# Mutating a minibinder against a Polyangium STAS/SEC14 domain-containing protein

The target is a STAS/SEC14 domain-containing protein from Polyangium.

Target sequence: MEFLPVDKAETTTTARATMRLWRPARGLLVTRVTGYLDDPCAAVIEAMARRVRAEDGRIMGFHDWEELTDYESRARVRLTEMVRHHGKGNEGAHFLVQSKLVALGIQAASVVMPGVRVHPSRAGFEAALRECIQQRSHTA

Starting binder: MSFETLKEKLLRKMKEMYRYLKSSGGYSEQFLNVIKKYIKFVEQAKNEENLKNIAKDFKNFLYEYGLEFDDDDLF

Co-folded model of the target and the binder:
Amino acid sequence: MEFLPVDKAETTTTARATMRLWRPARGLLVTRVTGYLDDPCAAVIEAMARRVRAEDGRIMGFHDWEELTDYESRARVRLTEMVRHHGKGNEGAHFLVQSKLVALGIQAASVVMPGVRVHPSRAGFEAALRECIQQRSHTA
Amino acid sequence: MSFETLKEKLLRKMKEMYRYLKSSGGYSEQFLNVIKKYIKFVEQAKNEENLKNIAKDFKNFLYEYGLEFDDDDLF
Repeated sequence: MEFLPVDKAETTTTARATMRLWRPARGLLVTRVTGYLDDPCAAVIEAMARRVRAEDGRIMGFHDWEELTDYESRARVRLTEMVRHHGKGNEGAHFLVQSKLVALGIQAASVVMPGVRVHPSRAGFEAALRECIQQRSHTA
Repeated sequence: MSFETLKEKLLRKMKEMYRYLKSSGGYSEQFLNVIKKYIKFVEQAKNEENLKNIAKDFKNFLYEYGLEFDDDDLF
């Protein structure tokens, strides 16, 4: 994404997934995940999300999961429990997905967590992210 | 147990759960629709690994709502 220099993003690889995590502005967490969202991958996302929530007092997620093909149930459960732990600091999450199976997992999570938005296109996802970054940026 | 027999038995259990929960009147349309989508994905499963993964997540989803789903005789 044009707002996130590659040198500021954390890149982590598990056996079945590659992911990149960014904190582009206060209270924002951006993830890009390719492959299979296993529990180790979800644990890394959880750790960063807890850090954002703790340090910034709020959290909104932008999840570019367009190249994510499937997920481990334990990972879905972990991330759902993570959102419950955010409490009043939860500002929702935006998803870009292509896999219908991954979309099912997101829909299951959305039953228990508010503010889930699934975007039909990358252009719409990136526009929402850009707008959110601008709204939270402090212009001199 | 053959893949097709396993799939058929799982679908029967999931559809029974769906009917029970729907008839109770205590669950939202959003919740019931997610159950229908789990059932659809089981219908479309191509192998036992897919079936096991979907069933496990379905069981966990129900557990998040305080509901138990007995699939011990299948897996």

All structures and binding outcomes here are computed predictions, not measurements.

## E64F

Q: True or false: E64F loosens binding relative to the starting design, our first parent.

A: True, predicted binding is far weaker. In binder helix 3, E64 forms a salt bridge with target R76. Phenylalanine cannot pair with that charge, which may explain why no reliable binding position emerges.

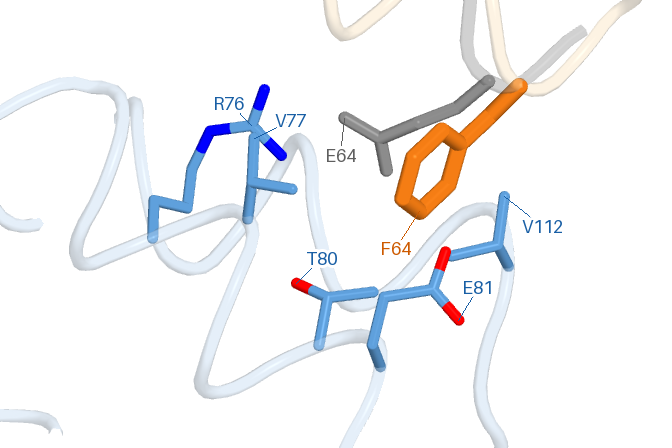
E64F, old side chain gray and new orange, with target R76, V77, T80, E81 and V112 in blue. The close-ups each come from a single predicted structure, whose polar contacts are dashed; the text goes by what most predictions agree on, which may be fewer bonds.

## F61D

Q: Is F61D favourable or unfavourable for binding?

A: Strongly unfavourable in the prediction. F61, in binder helix 3, rests against target A108 and V111. Aspartate probably fits this greasy patch poorly, and the candidate's placement becomes uncertain.

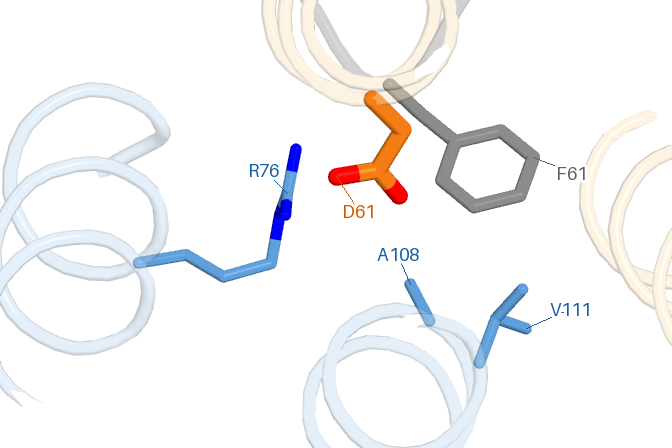
F61D overlaid on the parent's pose, with target R76, A108 and V111.

## Y38L

Q: Would you expect Y38L to help the binder engage?

A: No, it is predicted to hinder engagement severely. Y38, in binder helix 2, covers target L104 and A108. Leucine yields no dependable complex, suggesting that hydrophobicity alone is insufficient here.

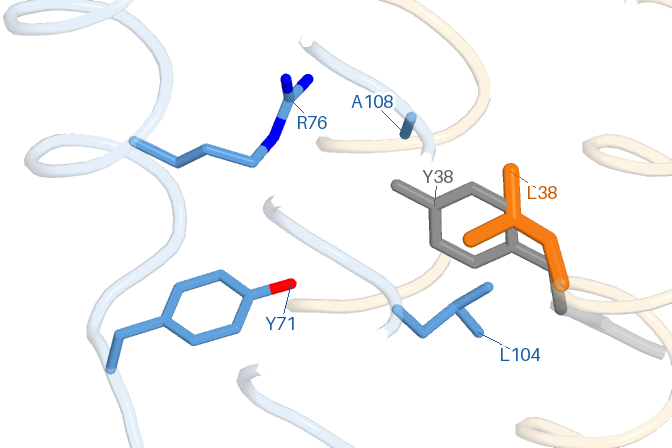
Y38L with target Y71, R76, L104 and A108.

## Q30Y, V34W and D57I

Q: Do Q30Y, V34W and D57I weaken or strengthen the grip?

A: They greatly weaken the modelled grip. In binder helix 2, Q30 hydrogen-bonds to target S110, and V34 meets target Q107, A108 and V111. In helix 3, D57 hydrogen-bonds to target Y71 and S73 and pairs with R76. Isoleucine cannot make those bonds, though any of these mutations could contribute.

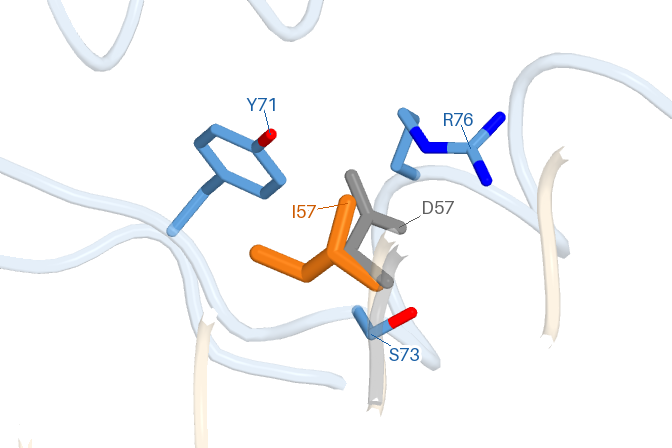
D57I overlaid on the parent's pose, with target Y71, S73 and R76.

## N60S

Q: Is N60S an improvement or a regression?

A: A regression in predicted binding. N60, in binder helix 3, hydrogen-bonds to target S73 and leans on V77. The shorter serine keeps the bond but loses the packing, the likely cost.

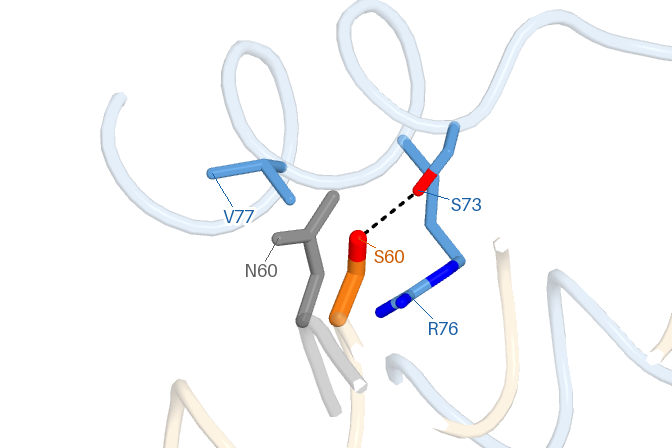
N60S with target S73, R76 and V77.

## K56R, F61D and Y65M

Q: A colleague thinks K56R, F61D and Y65M together impair binding. Do they?

A: Yes, predicted binding falls steeply, leaving no clear pose. In binder helix 3, K56 only grazes target S73, while Y65 lies against target V111 and V112. F61D is damaging alone, so it could mask whatever its companions do.

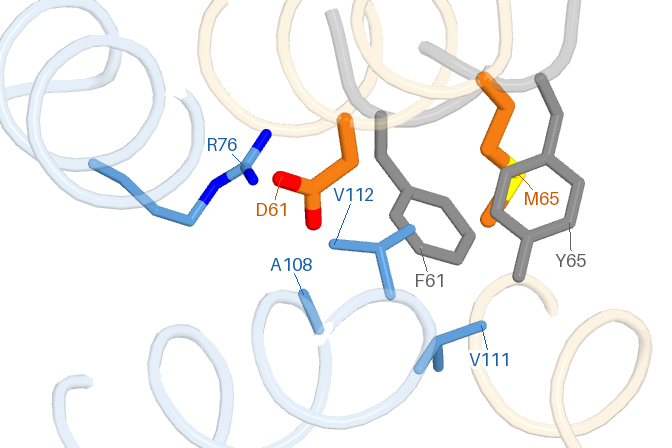
Y65M and F61D overlaid on the parent's pose, with target R76, A108, V111 and V112.

## N60Y

Q: True or false: the N60Y candidate binds less tightly than the parent.

A: True, as computed. Tyrosine touches target S73 and V77 but drops the hydrogen bond to S73, and binder D57 loses its packing against target R76. Together with N60S, this suggests the position needs both bonding and packing.

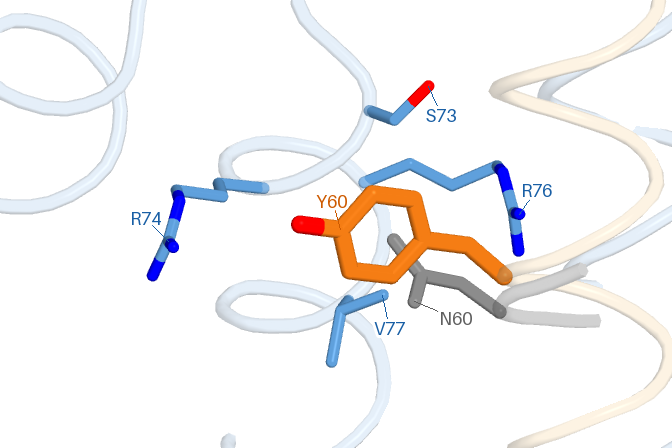
N60Y with target S73, R74, R76 and V77.

## F31L, F41D and N60Y

Q: Are F31L, F41D and N60Y together favourable or unfavourable?

A: Very unfavourable for predicted binding. In binder helix 2, F31 contacts target V111, and F41 covers target K100, L101 and L104. The candidate sits differently, with the new side chains only skimming the target. Charge at position 41 may contribute, but N60Y already carries a cost.

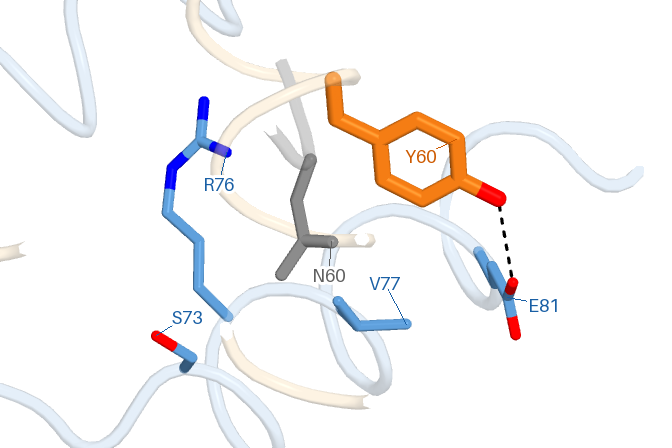
N60Y with target S73, R76, V77 and E81.

## Q30Y

Q: Would you expect Q30Y alone to help engagement?

A: Yes, it is predicted to help, and this candidate becomes the parent. Tyrosine keeps a hydrogen bond to target S110 and contact with V111, but loses glutamine's bond to the S110 backbone. These contacts do not explain the gain.

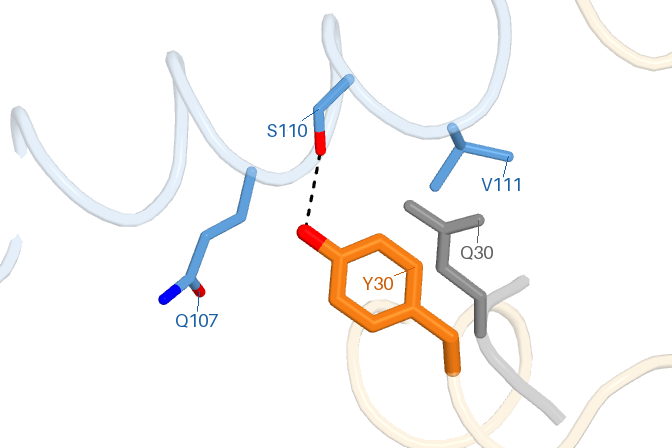
Q30Y with target Q107, S110 and V111.

## Y38H

Q: Does Y38H weaken or strengthen the grip?

A: It weakens the computed grip drastically, and no convincing pose remains. Histidine is aromatic, but smaller and more polar than tyrosine. Since leucine also fares badly, target L104 and A108 seem to prefer a large ring.

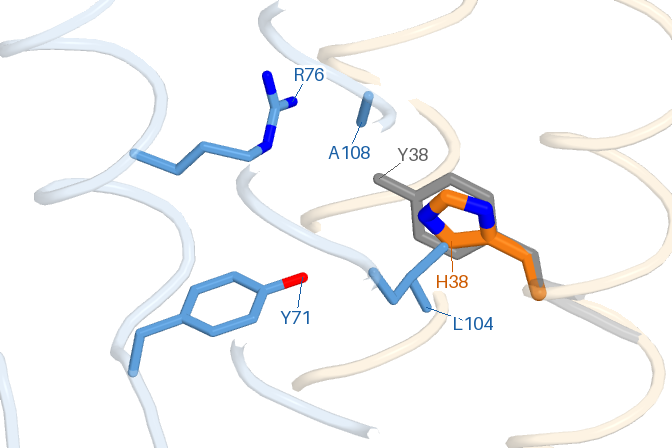
Y38H overlaid on the parent's pose, with target Y71, R76, L104 and A108.

## Y38H, N53T and D57W

Q: Is combining Y38H, N53T and D57W an improvement or a regression?

A: A large predicted regression, with no trustworthy placement. N53, in binder helix 3, hydrogen-bonds to the backbone of target Y71 and S73, residues that binder D57 also holds. Altering this cluster may hurt, but Y38H could suffice.

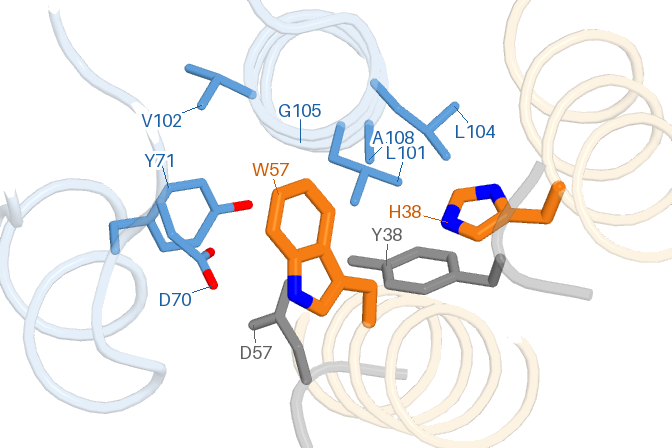
D57W and Y38H with target residues including Y71, L101, L104 and A108.

## D57W

Q: A colleague expects D57W alone to impair binding. Do you agree?

A: The prediction agrees: binding is far poorer and the pose unresolved. Tryptophan adds bulk and removes the carboxylate that engages target Y71, S73 and R76. This polar site appears to suit a compact acid.

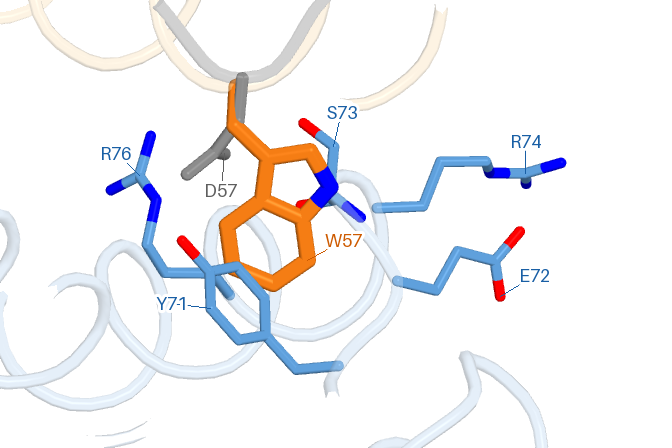
D57W overlaid on the parent's pose, with target residues including Y71, S73 and R76.

## K37L, N53S and D57N

Q: True or false: K37L, N53S and D57N together loosen binding.

A: True, predicted binding is much weaker, with no settled pose. Leucine cannot make the hydrogen bond from K37, in binder helix 2, to target Q107. Serine shortens binder position 53, and D57N removes the charge facing target R76. Their effects cannot be separated.

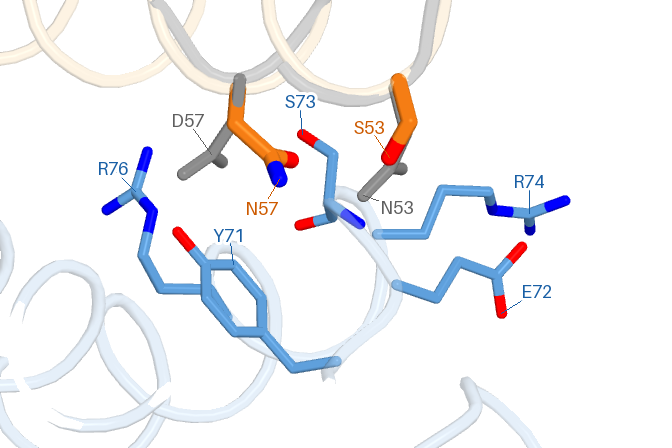
D57N and N53S overlaid on the parent's pose, with target residues including Y71, S73 and R76.

## Y65M

Q: Is Y65M alone favourable or unfavourable?

A: Strongly favourable for predicted binding, so it joins Q30Y in the parent. Before this mutation, Y65 in the Q30Y design packs only against target V111. Methionine reaches V112 too, perhaps because its flexible chain fits the valines better. Binder F31 also regains contact with target V111, while binder N53 loses its bond to the target's Y71 backbone.

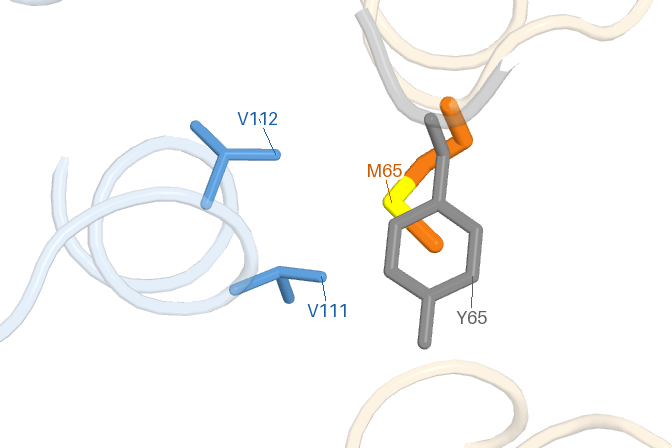
Y65M with target V111 and V112.

## F41M, N60S and E64D

Q: Would you expect F41M, N60S and E64D to help engagement?

A: No, modelled engagement suffers greatly. Binder M41 keeps target L101 and L104 but loses K100, and binder S60 hardly reaches the target. Binder D64 loses the salt bridge to target R76 and sits near target E81, where like charges may repel. Added contacts from binder N53 and K56 around target S73 apparently cannot compensate.

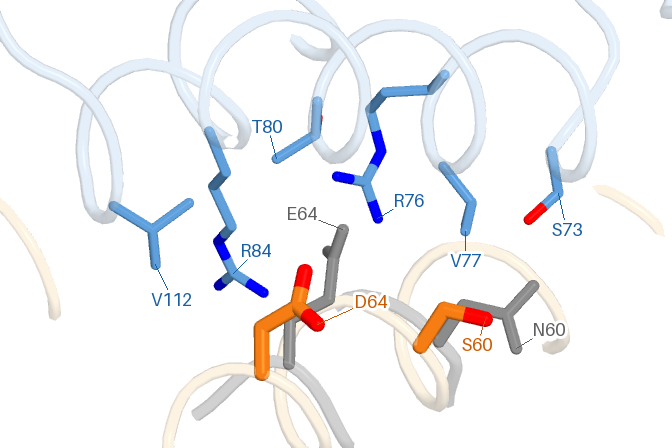
E64D and N60S with target residues including S73, R76 and V77.

## F31Y, K37F and F41G

Q: Do F31Y, K37F and F41G weaken or strengthen the grip?

A: They sharply weaken the predicted grip, leaving the placement doubtful. F31Y adds a hydroxyl to a ring touching target V111, K37F removes the group bonding to target Q107, and F41G deletes the ring covering target K100, L101 and L104. None is tested alone.

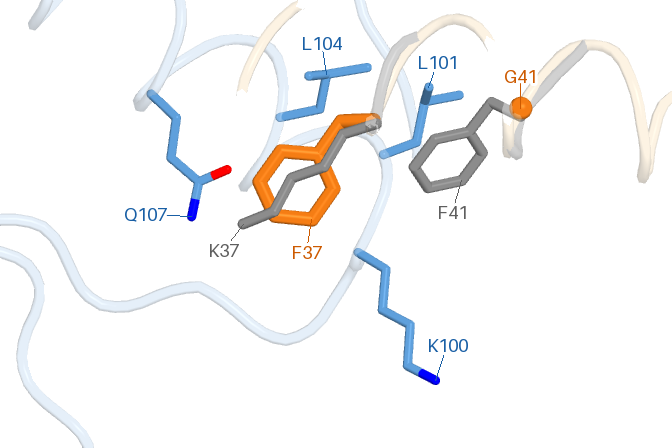
K37F and F41G overlaid on the parent's pose, with target K100, L101, L104 and Q107.

## N33D, V34T and K56E

Q: Is combining N33D, V34T and K56E an improvement or a regression?

A: A predicted improvement, and all three enter the parent. In binder helix 2, N33 has no lasting contact, whereas D33 hydrogen-bonds to target Q107. Threonine, shaped like valine, keeps the packing against target Q107 and A108 and also bonds to Q107. Binder Y30 now nestles against target Q107 and S110, while binder position 56 still only brushes target S73. The bonds to Q107 plausibly help, though no mutation is isolated.

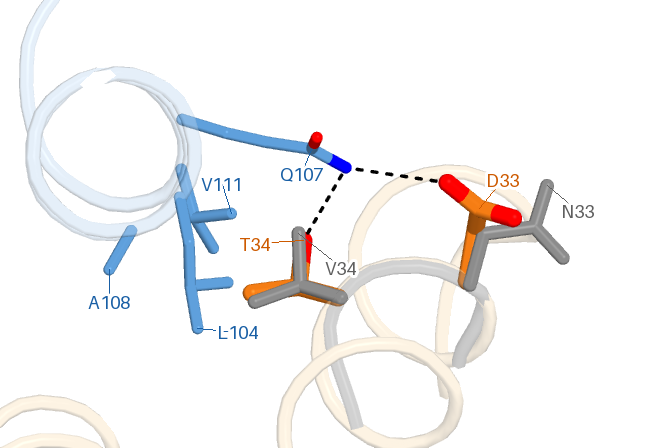
V34T and N33D with target L104, Q107, A108 and V111.

## L6K, E16A and A55G

Q: A colleague suspects L6K, E16A and A55G impair binding. Do they?

A: No, predicted binding is comparable, and the parent stays. Binder positions 6 and 16 in helix 1, and 55 in helix 3, make no consistent target contact before or after. Binder N53 gains contacts with target Y71, E72 and S73 without evident benefit.

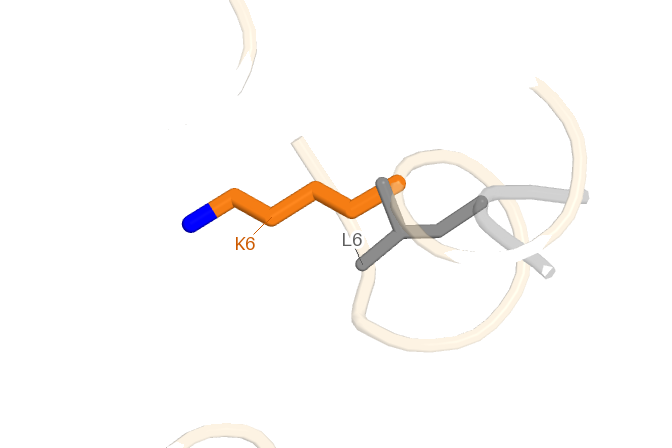
L6K, with no target residue close enough to draw.

## What the predictions favour

The best design carries Q30Y, N33D, V34T, K56E and Y65M, and is predicted to bind far better than the start.

Final binder: MSFETLKEKLLRKMKEMYRYLKSSGGYSEYFLDTIKKYIKFVEQAKNEENLKNIAEDFKNFLYEMGLEFDDDDLF

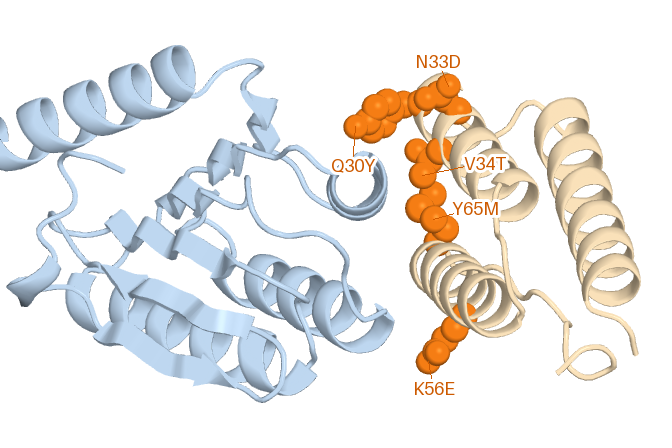
The final complex, target pale blue and binder pale orange, with mutated side chains as orange spheres.

The predictions favour nonpolar cover over target L101, L104, A108, V111 and V112, supplied by rings at binder F31, Y38, F41 and F61 and a flexible methionine at 65. Beside this patch, they favour hydrogen-bonding side chains: binder Y30 for target S110, and binder D33, T34 and K37 for target Q107.

Around target Y71, S73 and R76, they favour the binder's acids D57 and E64, with N60 providing both a hydrogen bond and packing.

They disfavour removing those acids, shrinking binder Y38, replacing binder N60 with serine or tyrosine, and placing charge at binder position 61. Evidence for binder positions 31, 33, 34, 37 and 41 is less direct, since they change only in combinations.